# Designing a minibinder against a PTS sugar transporter subunit IIB

The starting design is a helical minibinder of 75 residues, and modelling cannot say with confidence how it sits on its target, PTS sugar transporter subunit IIB from Atopobiaceae. Every structure and binding effect here is a prediction from modelled interfaces, and none is measured.

Target sequence, possibly one domain of the protein: MYKALVVCKAGMGSSMMLKIKADQVIKENGFPIITQHGSLDDIDSFGGDLILTQADFADKIEHPKAYVASVDSILNKDEIKKALEGFLATKDWKPSEQ

Starting binder: MNFFERIIKRLERKYRRVENKADEEERELFIGAMAYLEETYELQKRRGGRLSKKELKMFLEVAEEARDLLKKIEN

A model of the two together, with the target as the first chain:
């Protein structure tokens, strides 16, 4: 299971909404990802694998290890799915097998 | 009462009528949506009553999501 931090520039409301939509996409597609939402202050201490954020903010995120994925719309499940698939492609994960 | 406040207040009032029917996921989604709307309204006030076109569009989309959620909770 990969760990994702969901963070948005606007604050906790945006990250909560993005996390909830991302969790729906993860469940629907069987992605091996666990999410938590947080603030900008949580980025430096985050020890996980993925940061999911808004595209307007993605350029401002610096993390030594985590993959940074972004969406333009925090409500668009197709965008969220594609962002998560982009991360998983870097990990050699394959859906629903052995 | 201004446009943003009217929308927020109407959504809160509707939610209070149906909140005991909401499951945990629905409750969390509504709370998140309202936090976003409130944050955007605070930004609008800080800017002397102005929002960008993108910010206004997103406010309206989040409000619509909240409205649709309340309809689903109610039946």
């Amino acid at each position: 299971m990969y760990k994702a931090l969901v963070v948005c520039k606007a604050g906790m409301g945006s990250s909560m909404m993005l996390k909830i939509k991302a969790d729906q996409v993860i469940k629907e597609n069987g992605f091996p990802i666990i999410t938590q939402h947080g603030s900008l202050d949580d980025i430096d201490s985050f020890g996980g694998d993925l940061i999911l954020t808004q595209a307007d903010f993605a350029d401002k995120i610096e993390h030594p290890k985590a993959y940074v994925a972004s969406v333009d719309s925090i409500l668009n499940k197709d965008e969220i799915k594609k962002a998560l698939e982009g991360f998983l492609a870097t990990k050699d994960w394959k859906p629903s097998e052995q | 009462m201004n446009f943003f406040e009217r929308i927020i207040k109407r959504l809160e009032r509707k939610y209070r009528r149906v909140e005991n029917k909401a499951d945990e996921e629905e409750r969390e989604l509504f709370i998140g949506a309202m936090a976003y709307l409130e944050e955007t309204y605070e930004l609008q006030k800080r800017r002397g009553g102005r929002l960008s076109k993108k910010e206004l569009k997103m406010f309206l989309e989040v409000a619509e999501e909240a409205r649709d959620l309340l309809k689903k909770i109610e039946n």

Each design makes one or more swaps in the binder and is compared with the parent sequence, meaning the best design so far.

## The binder's second and third helices

Is predicted binding enhanced by Y36F, in helix 2? No, it is essentially unaltered. The swap removes a hydroxyl and keeps the ring, but neither version has a reliable pose from which to read contacts. The parent sequence stays.

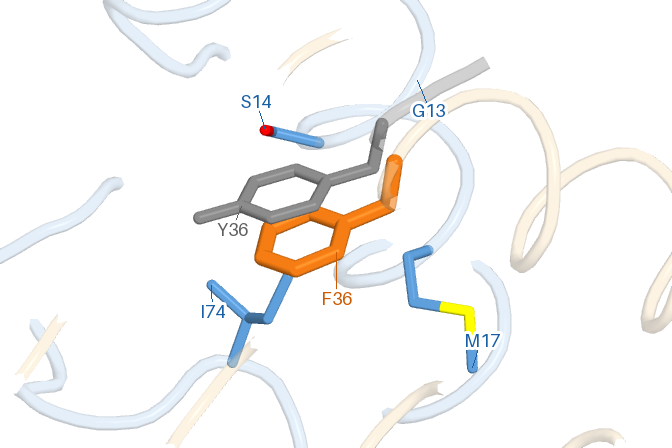
Y36F near target G13, S14, M17 and I74, with the old side chain gray, the new one orange and the target's residues blue. Only one of the repeated predictions is pictured each time, with dashes for its possible hydrogen bonds; only those that persist from model to model count as bonds in the text.

Would E25G, also in helix 2, be expected to mature affinity? No, predicted affinity stays flat. Glycine removes a charge and tends to loosen a helix, yet the binder's placement is as uncertain as before, and the swap is dropped.

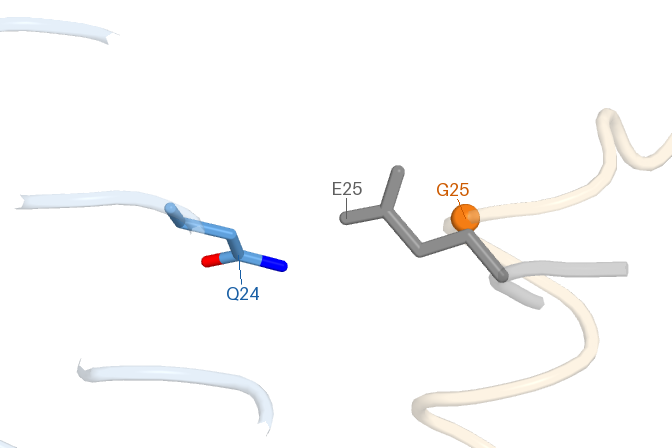
E25G with target Q24.

Should a design with E25H in helix 2 and E65H in helix 3 bind worse than the parent sequence? Yes, it is predicted to be worse. Two acids become mostly neutral rings, but with no dependable pose, contacts cannot explain the loss or assign it to either swap. Neither is kept.

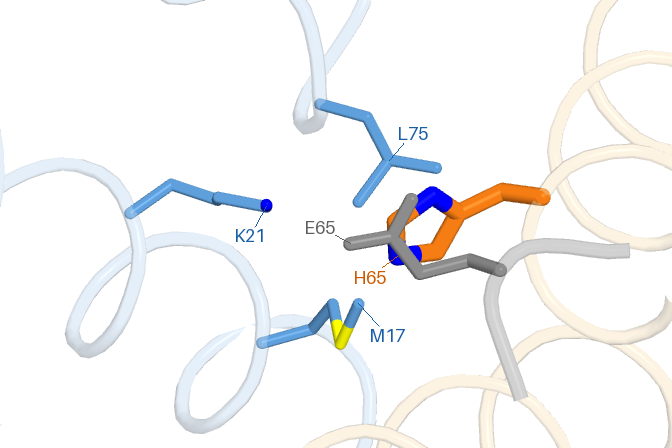
E65H with target M17, K21 and L75.

Do E28Y, A35M and Y36F, together in helix 2, help or hurt predicted binding? They help greatly, and the binder now settles into a defined pose. Its Y28 lies against target M16 and I20, M35 against target M12 and G13, and F36 against target G13, M17 and I74.

This part of the target is rich in nonpolar side chains, and G13, having no side chain, lets large groups come close. A greasier helix face plausibly suits it. Y36F did nothing noticeable alone, so the gain needs at least one of the other swaps, though the credit cannot be divided further. This design becomes the parent sequence.

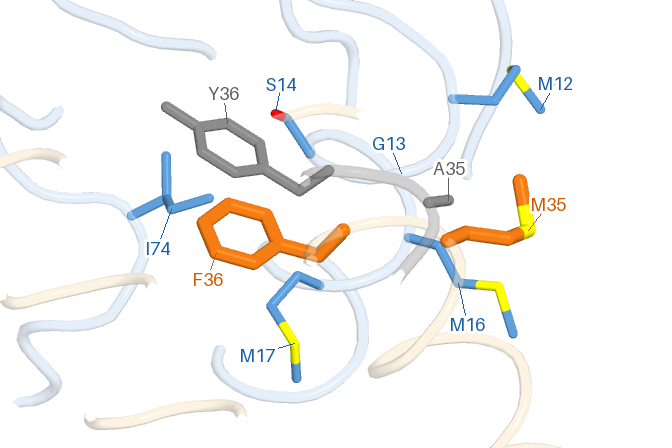
Y36F and A35M with target M12, G13, S14, M16, M17 and I74.

## Around the target's I20 and L75

Is it true that L29T, in helix 2, would leave predicted binding unaffected? No, binding would drop. Leucine rests against target I20, which the shorter, more polar threonine only grazes. Binder M35 picks up target M16, but binder E39 loses its packing and backbone hydrogen bond with target G13. Poorer nonpolar cover for I20 is a likely cause, and L29 stays.

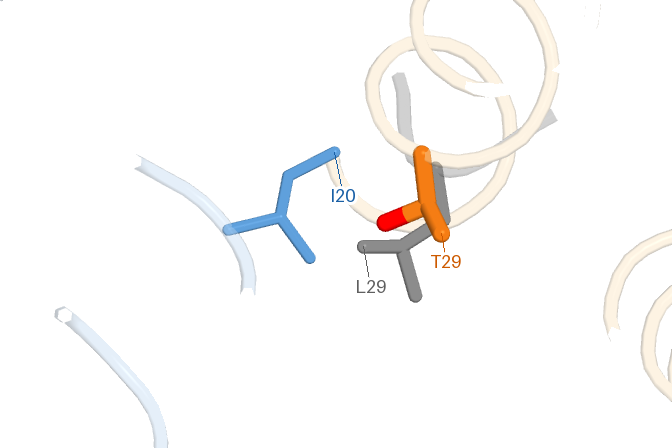
L29T with target I20.

Is modelled binding enhanced by Y28F in helix 2 with K54Q in helix 3? No, it is diminished. F28 keeps target M16 and I20 and also meets K19 and H37. Q54, however, gives up the lysine's hydrogen bond to the backbone of target D72 and its contact with S73, while binder E39 slips off target A10. Either swap could be responsible, and both are discarded.

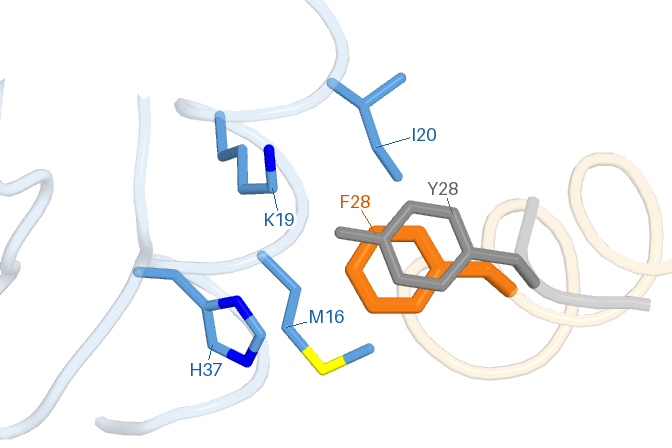
Y28F with target M16, K19, I20 and H37.

Would M58D, in helix 3, count as an affinity-maturing swap? Yes, predicted affinity improves. Methionine and aspartate both lie against the target's loop residue L75. Elsewhere, binder Y28 gains a hydrogen bond to target K19, and binder K54 loses its bond to the target's D72 backbone. This exchange does not clearly explain the gain, but position 58 apparently needs no large greasy side chain. D58 joins the parent sequence.

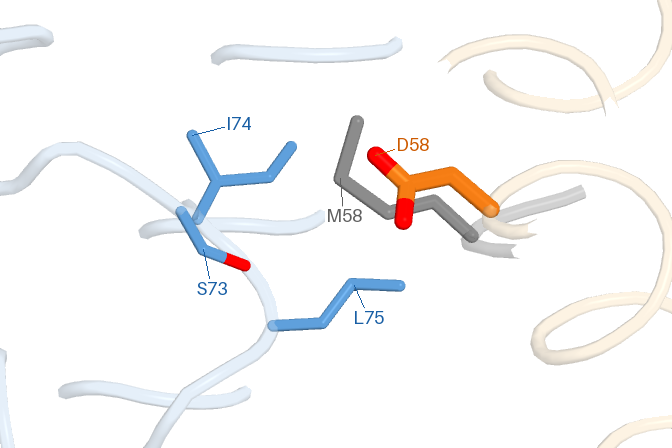
M58D with target S73, I74 and L75.

## The target's A10 to S14 stretch

Should E39M, in helix 2, be expected to bind worse than the parent sequence? Yes, far worse. The glutamate nestles where a target loop turns into a helix, hydrogen bonding to the backbone of M12, G13 and S14 and to the S14 side chain. Methionine still touches target A10, G13 and S14 but makes none of these bonds. Backbone NH groups at the start of a helix lack partners within it, so they probably need an acceptor from the binder. E39 stays.

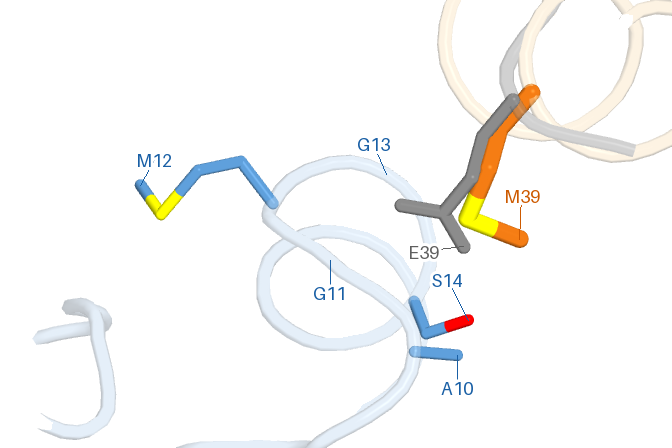
E39M with target A10, G11, M12, G13 and S14.

Does E39Q help or hurt in the model? Neither. Glutamine loses the bond to the target's M12 backbone but keeps those to the G13 and S14 backbone and the S14 side chain. Taken with the methionine result, this suggests that hydrogen bonding at the right reach matters more here than negative charge. The parent sequence keeps its glutamate.

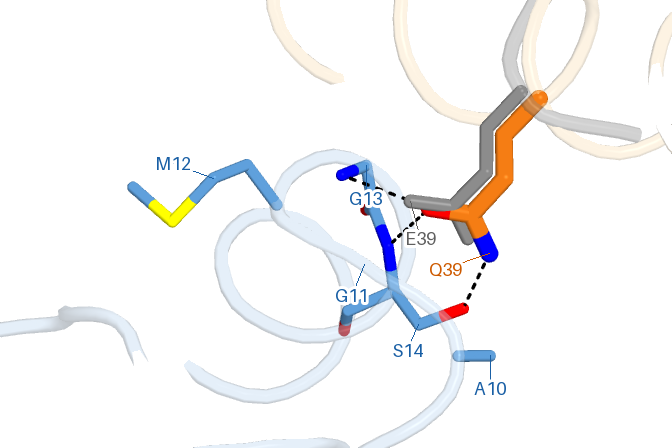
E39Q with target A10, G11, M12, G13 and S14.

## The faces of helices 2 and 3

Is it true that A33Q, in helix 2, would leave computed binding unaffected? No, binding would drop sharply. Alanine only brushes target M17, and with glutamine the binder no longer has a reliable pose. There may be no room for a longer side chain, either against the target or within the binder's fold. A33 stays.

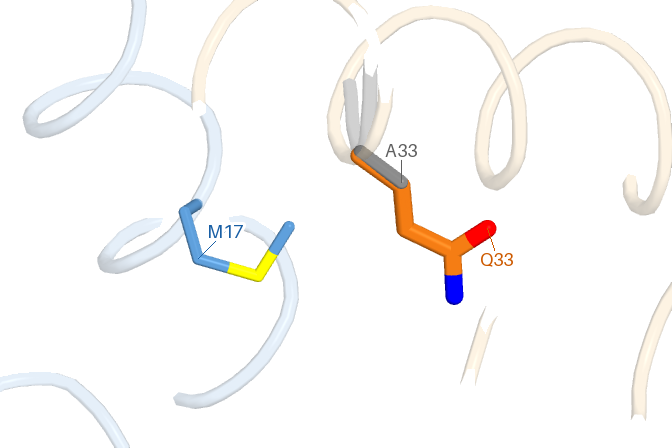
A33Q with target M17, the variant laid onto the earlier design's pose.

Is predicted binding enhanced by L29D in helix 2 with K54E in helix 3? No, it is greatly diminished. D29 still touches target I20, but sets a charge against a nonpolar side chain. E54 loses the lysine's contact with target S73, and may be repelled by neighbouring D72. Binder Y28 also trades its hydrogen bond from target K19 to H37, and binder E39 loses target A10. The swaps' effects cannot be separated, and neither is kept.

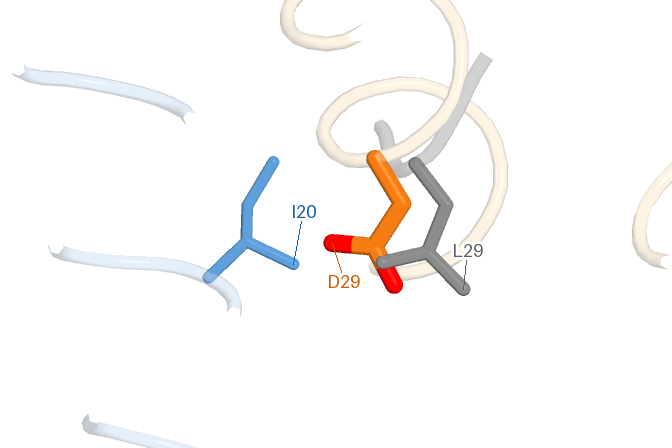
L29D with target I20.

Would E65N, in helix 3, be expected to mature affinity? No, predicted affinity erodes badly. Glutamate forms a salt bridge with target K21, whereas the shorter, neutral asparagine hardly reaches it. The loss could reflect charge, length or both. E65 stays.

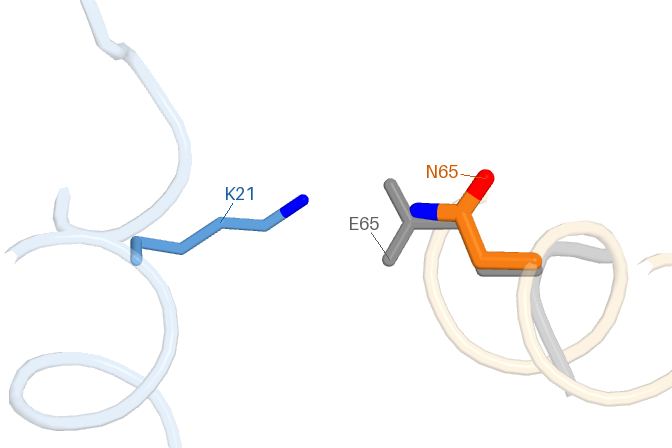
E65N with target K21.

Should E61A with E65D, both in helix 3, bind worse than the parent sequence? Yes, the prediction is far worse. D65 keeps the salt bridge to target K21, but A61 loses the glutamate's contact with target L75, and binder K54 comes away from target S73. Helix 3 seems less well seated, though this design alone cannot show which swap is to blame. Both are dropped.

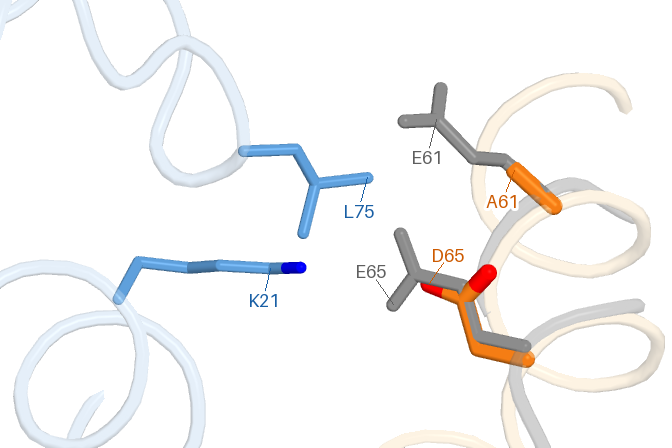
E65D and E61A with target K21 and L75.

Does F36K, in helix 2, help or hurt predicted binding? It hurts greatly. The phenylalanine ring fits against target G13, S14, M17 and I74. Lysine holds no lasting contact, and the binder adopts a different pose. Burying a charge in this largely nonpolar spot is probably too costly, and F36 stays.

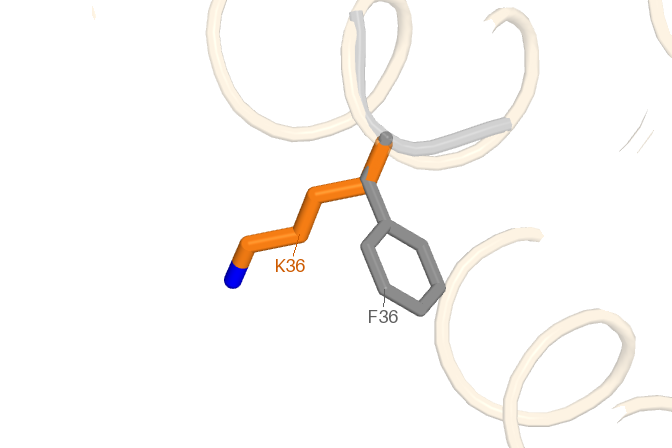
F36K with the old binder laid onto the new pose and no target residue close enough to be drawn.

Is it true that A33V and F36V in helix 2, with E61Q in helix 3, would leave modelled binding unaffected? No, it would fall steeply, and the pose becomes uncertain. Valine adds bulk where alanine skimmed target M17, and is much smaller than the ring that reached from target G13 to I74. It also favors helices less than alanine does. Glutamine removes a charge beside target L75. No one swap can be singled out, and none is carried forward.

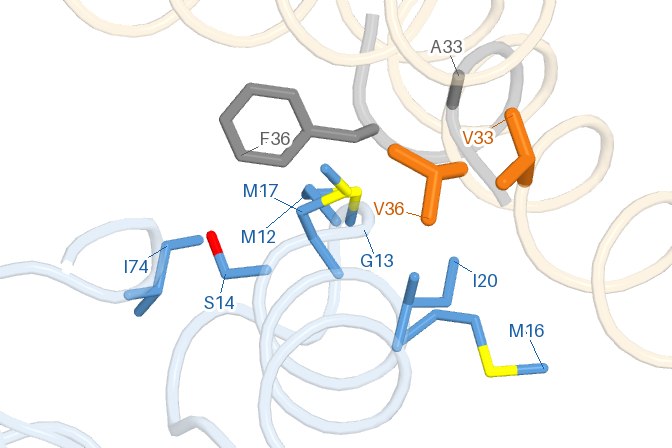
F36V and A33V with target M12, G13, S14, M16, M17, I20 and I74.

Is computed binding enhanced by E39S in helix 2 with E65Q in helix 3? No, it is much diminished, and no dependable pose remains. Serine is probably too short to reproduce the hydrogen bonds to target M12, G13 and S14, and glutamine cannot form a salt bridge with target K21. With two polar anchors changed at once, their shares are unknown. The parent sequence is unchanged.

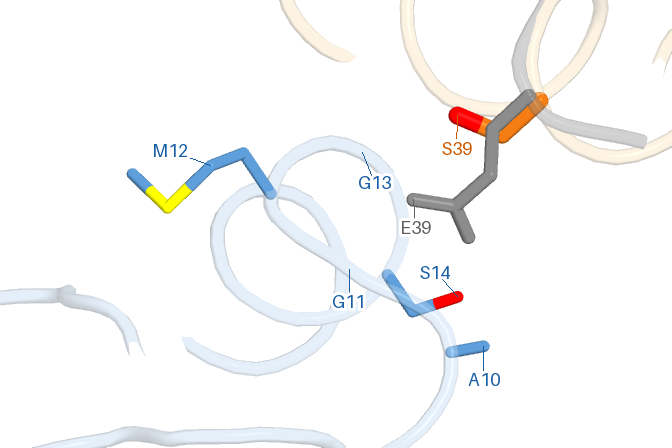
E39S with target A10, G11, M12, G13 and S14.

Would E65D on its own be expected to mature affinity? No, predicted affinity erodes severely, even though the salt bridge to target K21 survives. The contacts therefore do not explain the loss. Aspartate is a carbon shorter and a poorer helix former, so it may make the bridge only with strain. This swap could by itself account for the earlier loss alongside E61A, and it shows that charge alone is not enough. E65 stays.

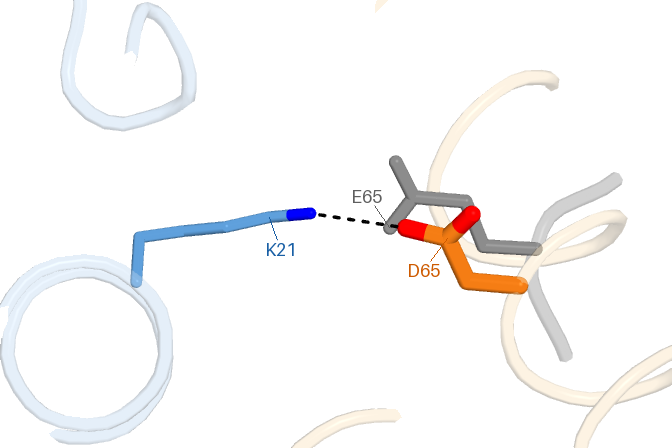
E65D with target K21.

Should Y41A in helix 2 with K57E in helix 3 bind worse than the parent sequence? No, it is predicted to bind better. Neither position holds a lasting target contact before or after, although binder K54 gains a hydrogen bond to target S73. The effect is presumably indirect, perhaps through helix packing or the local balance of charge, and neither swap can take sole credit. Both enter the parent sequence.

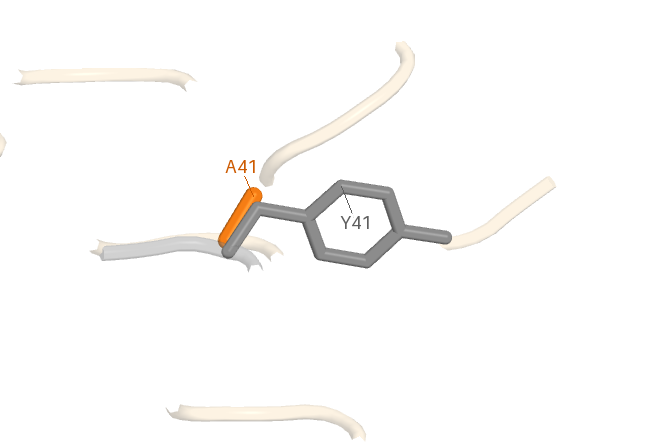
Y41A, with no target residue close enough to be drawn.

Does E61Q, in helix 3, help or hurt predicted binding? Neither. Glutamine lies against target L75 just as glutamate does, which suggests that the contact relies on the side chain's length more than its charge. It also makes the two valines the likelier culprits in the earlier design that included E61Q. The swap is not kept.

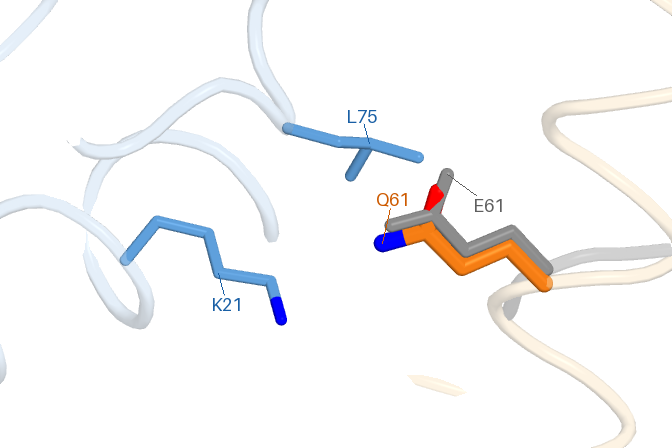
E61Q with target K21 and L75.

## What this target wants from a binder

The best design overall carries E28Y, A35M, Y36F, Y41A, K57E and M58D. It is predicted to bind far better than the start, and its interface is modelled with confidence.

Final binder: MNFFERIIKRLERKYRRVENKADEEERYLFIGAMMFLEETAELQKRRGGRLSKKELEDFLEVAEEARDLLKKIEN

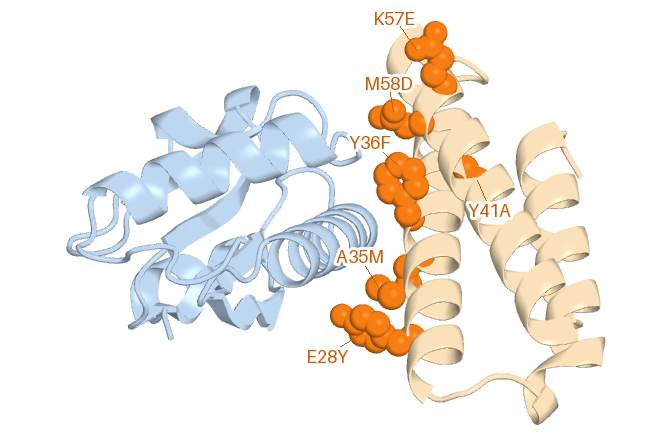
The whole final complex, with the target pale blue, the binder pale orange and the side chains that differ from the start as orange spheres.

The predictions favor a largely nonpolar face on the binder's helix 2. Y28 and L29 cover target I20, with Y28 also meeting target M16 and hydrogen bonding to K19. M35 lies over target M12 and G13, and the ring of F36 spans target G13, S14, M17 and I74. Position 33 is best left small.

They also favor polar anchors of the right length. Binder position 39 needs a long hydrogen bond acceptor, glutamate or glutamine, for the start of the target's helix. Position 65 fares best as glutamate, paired with target K21. Along helix 3, binder D58, E61 and V62 surround target L75, with glutamine serving equally at 61, while V62, never varied, also meets target M17. K54 bonds to target S73, and designs replacing it fared worse, though always with another swap present.

The predictions argue against small polar residues at binder position 29, added bulk at 33, a positive charge at 36, a side chain unable to hydrogen bond at 39, and a shorter side chain at 65, even one that keeps the charge.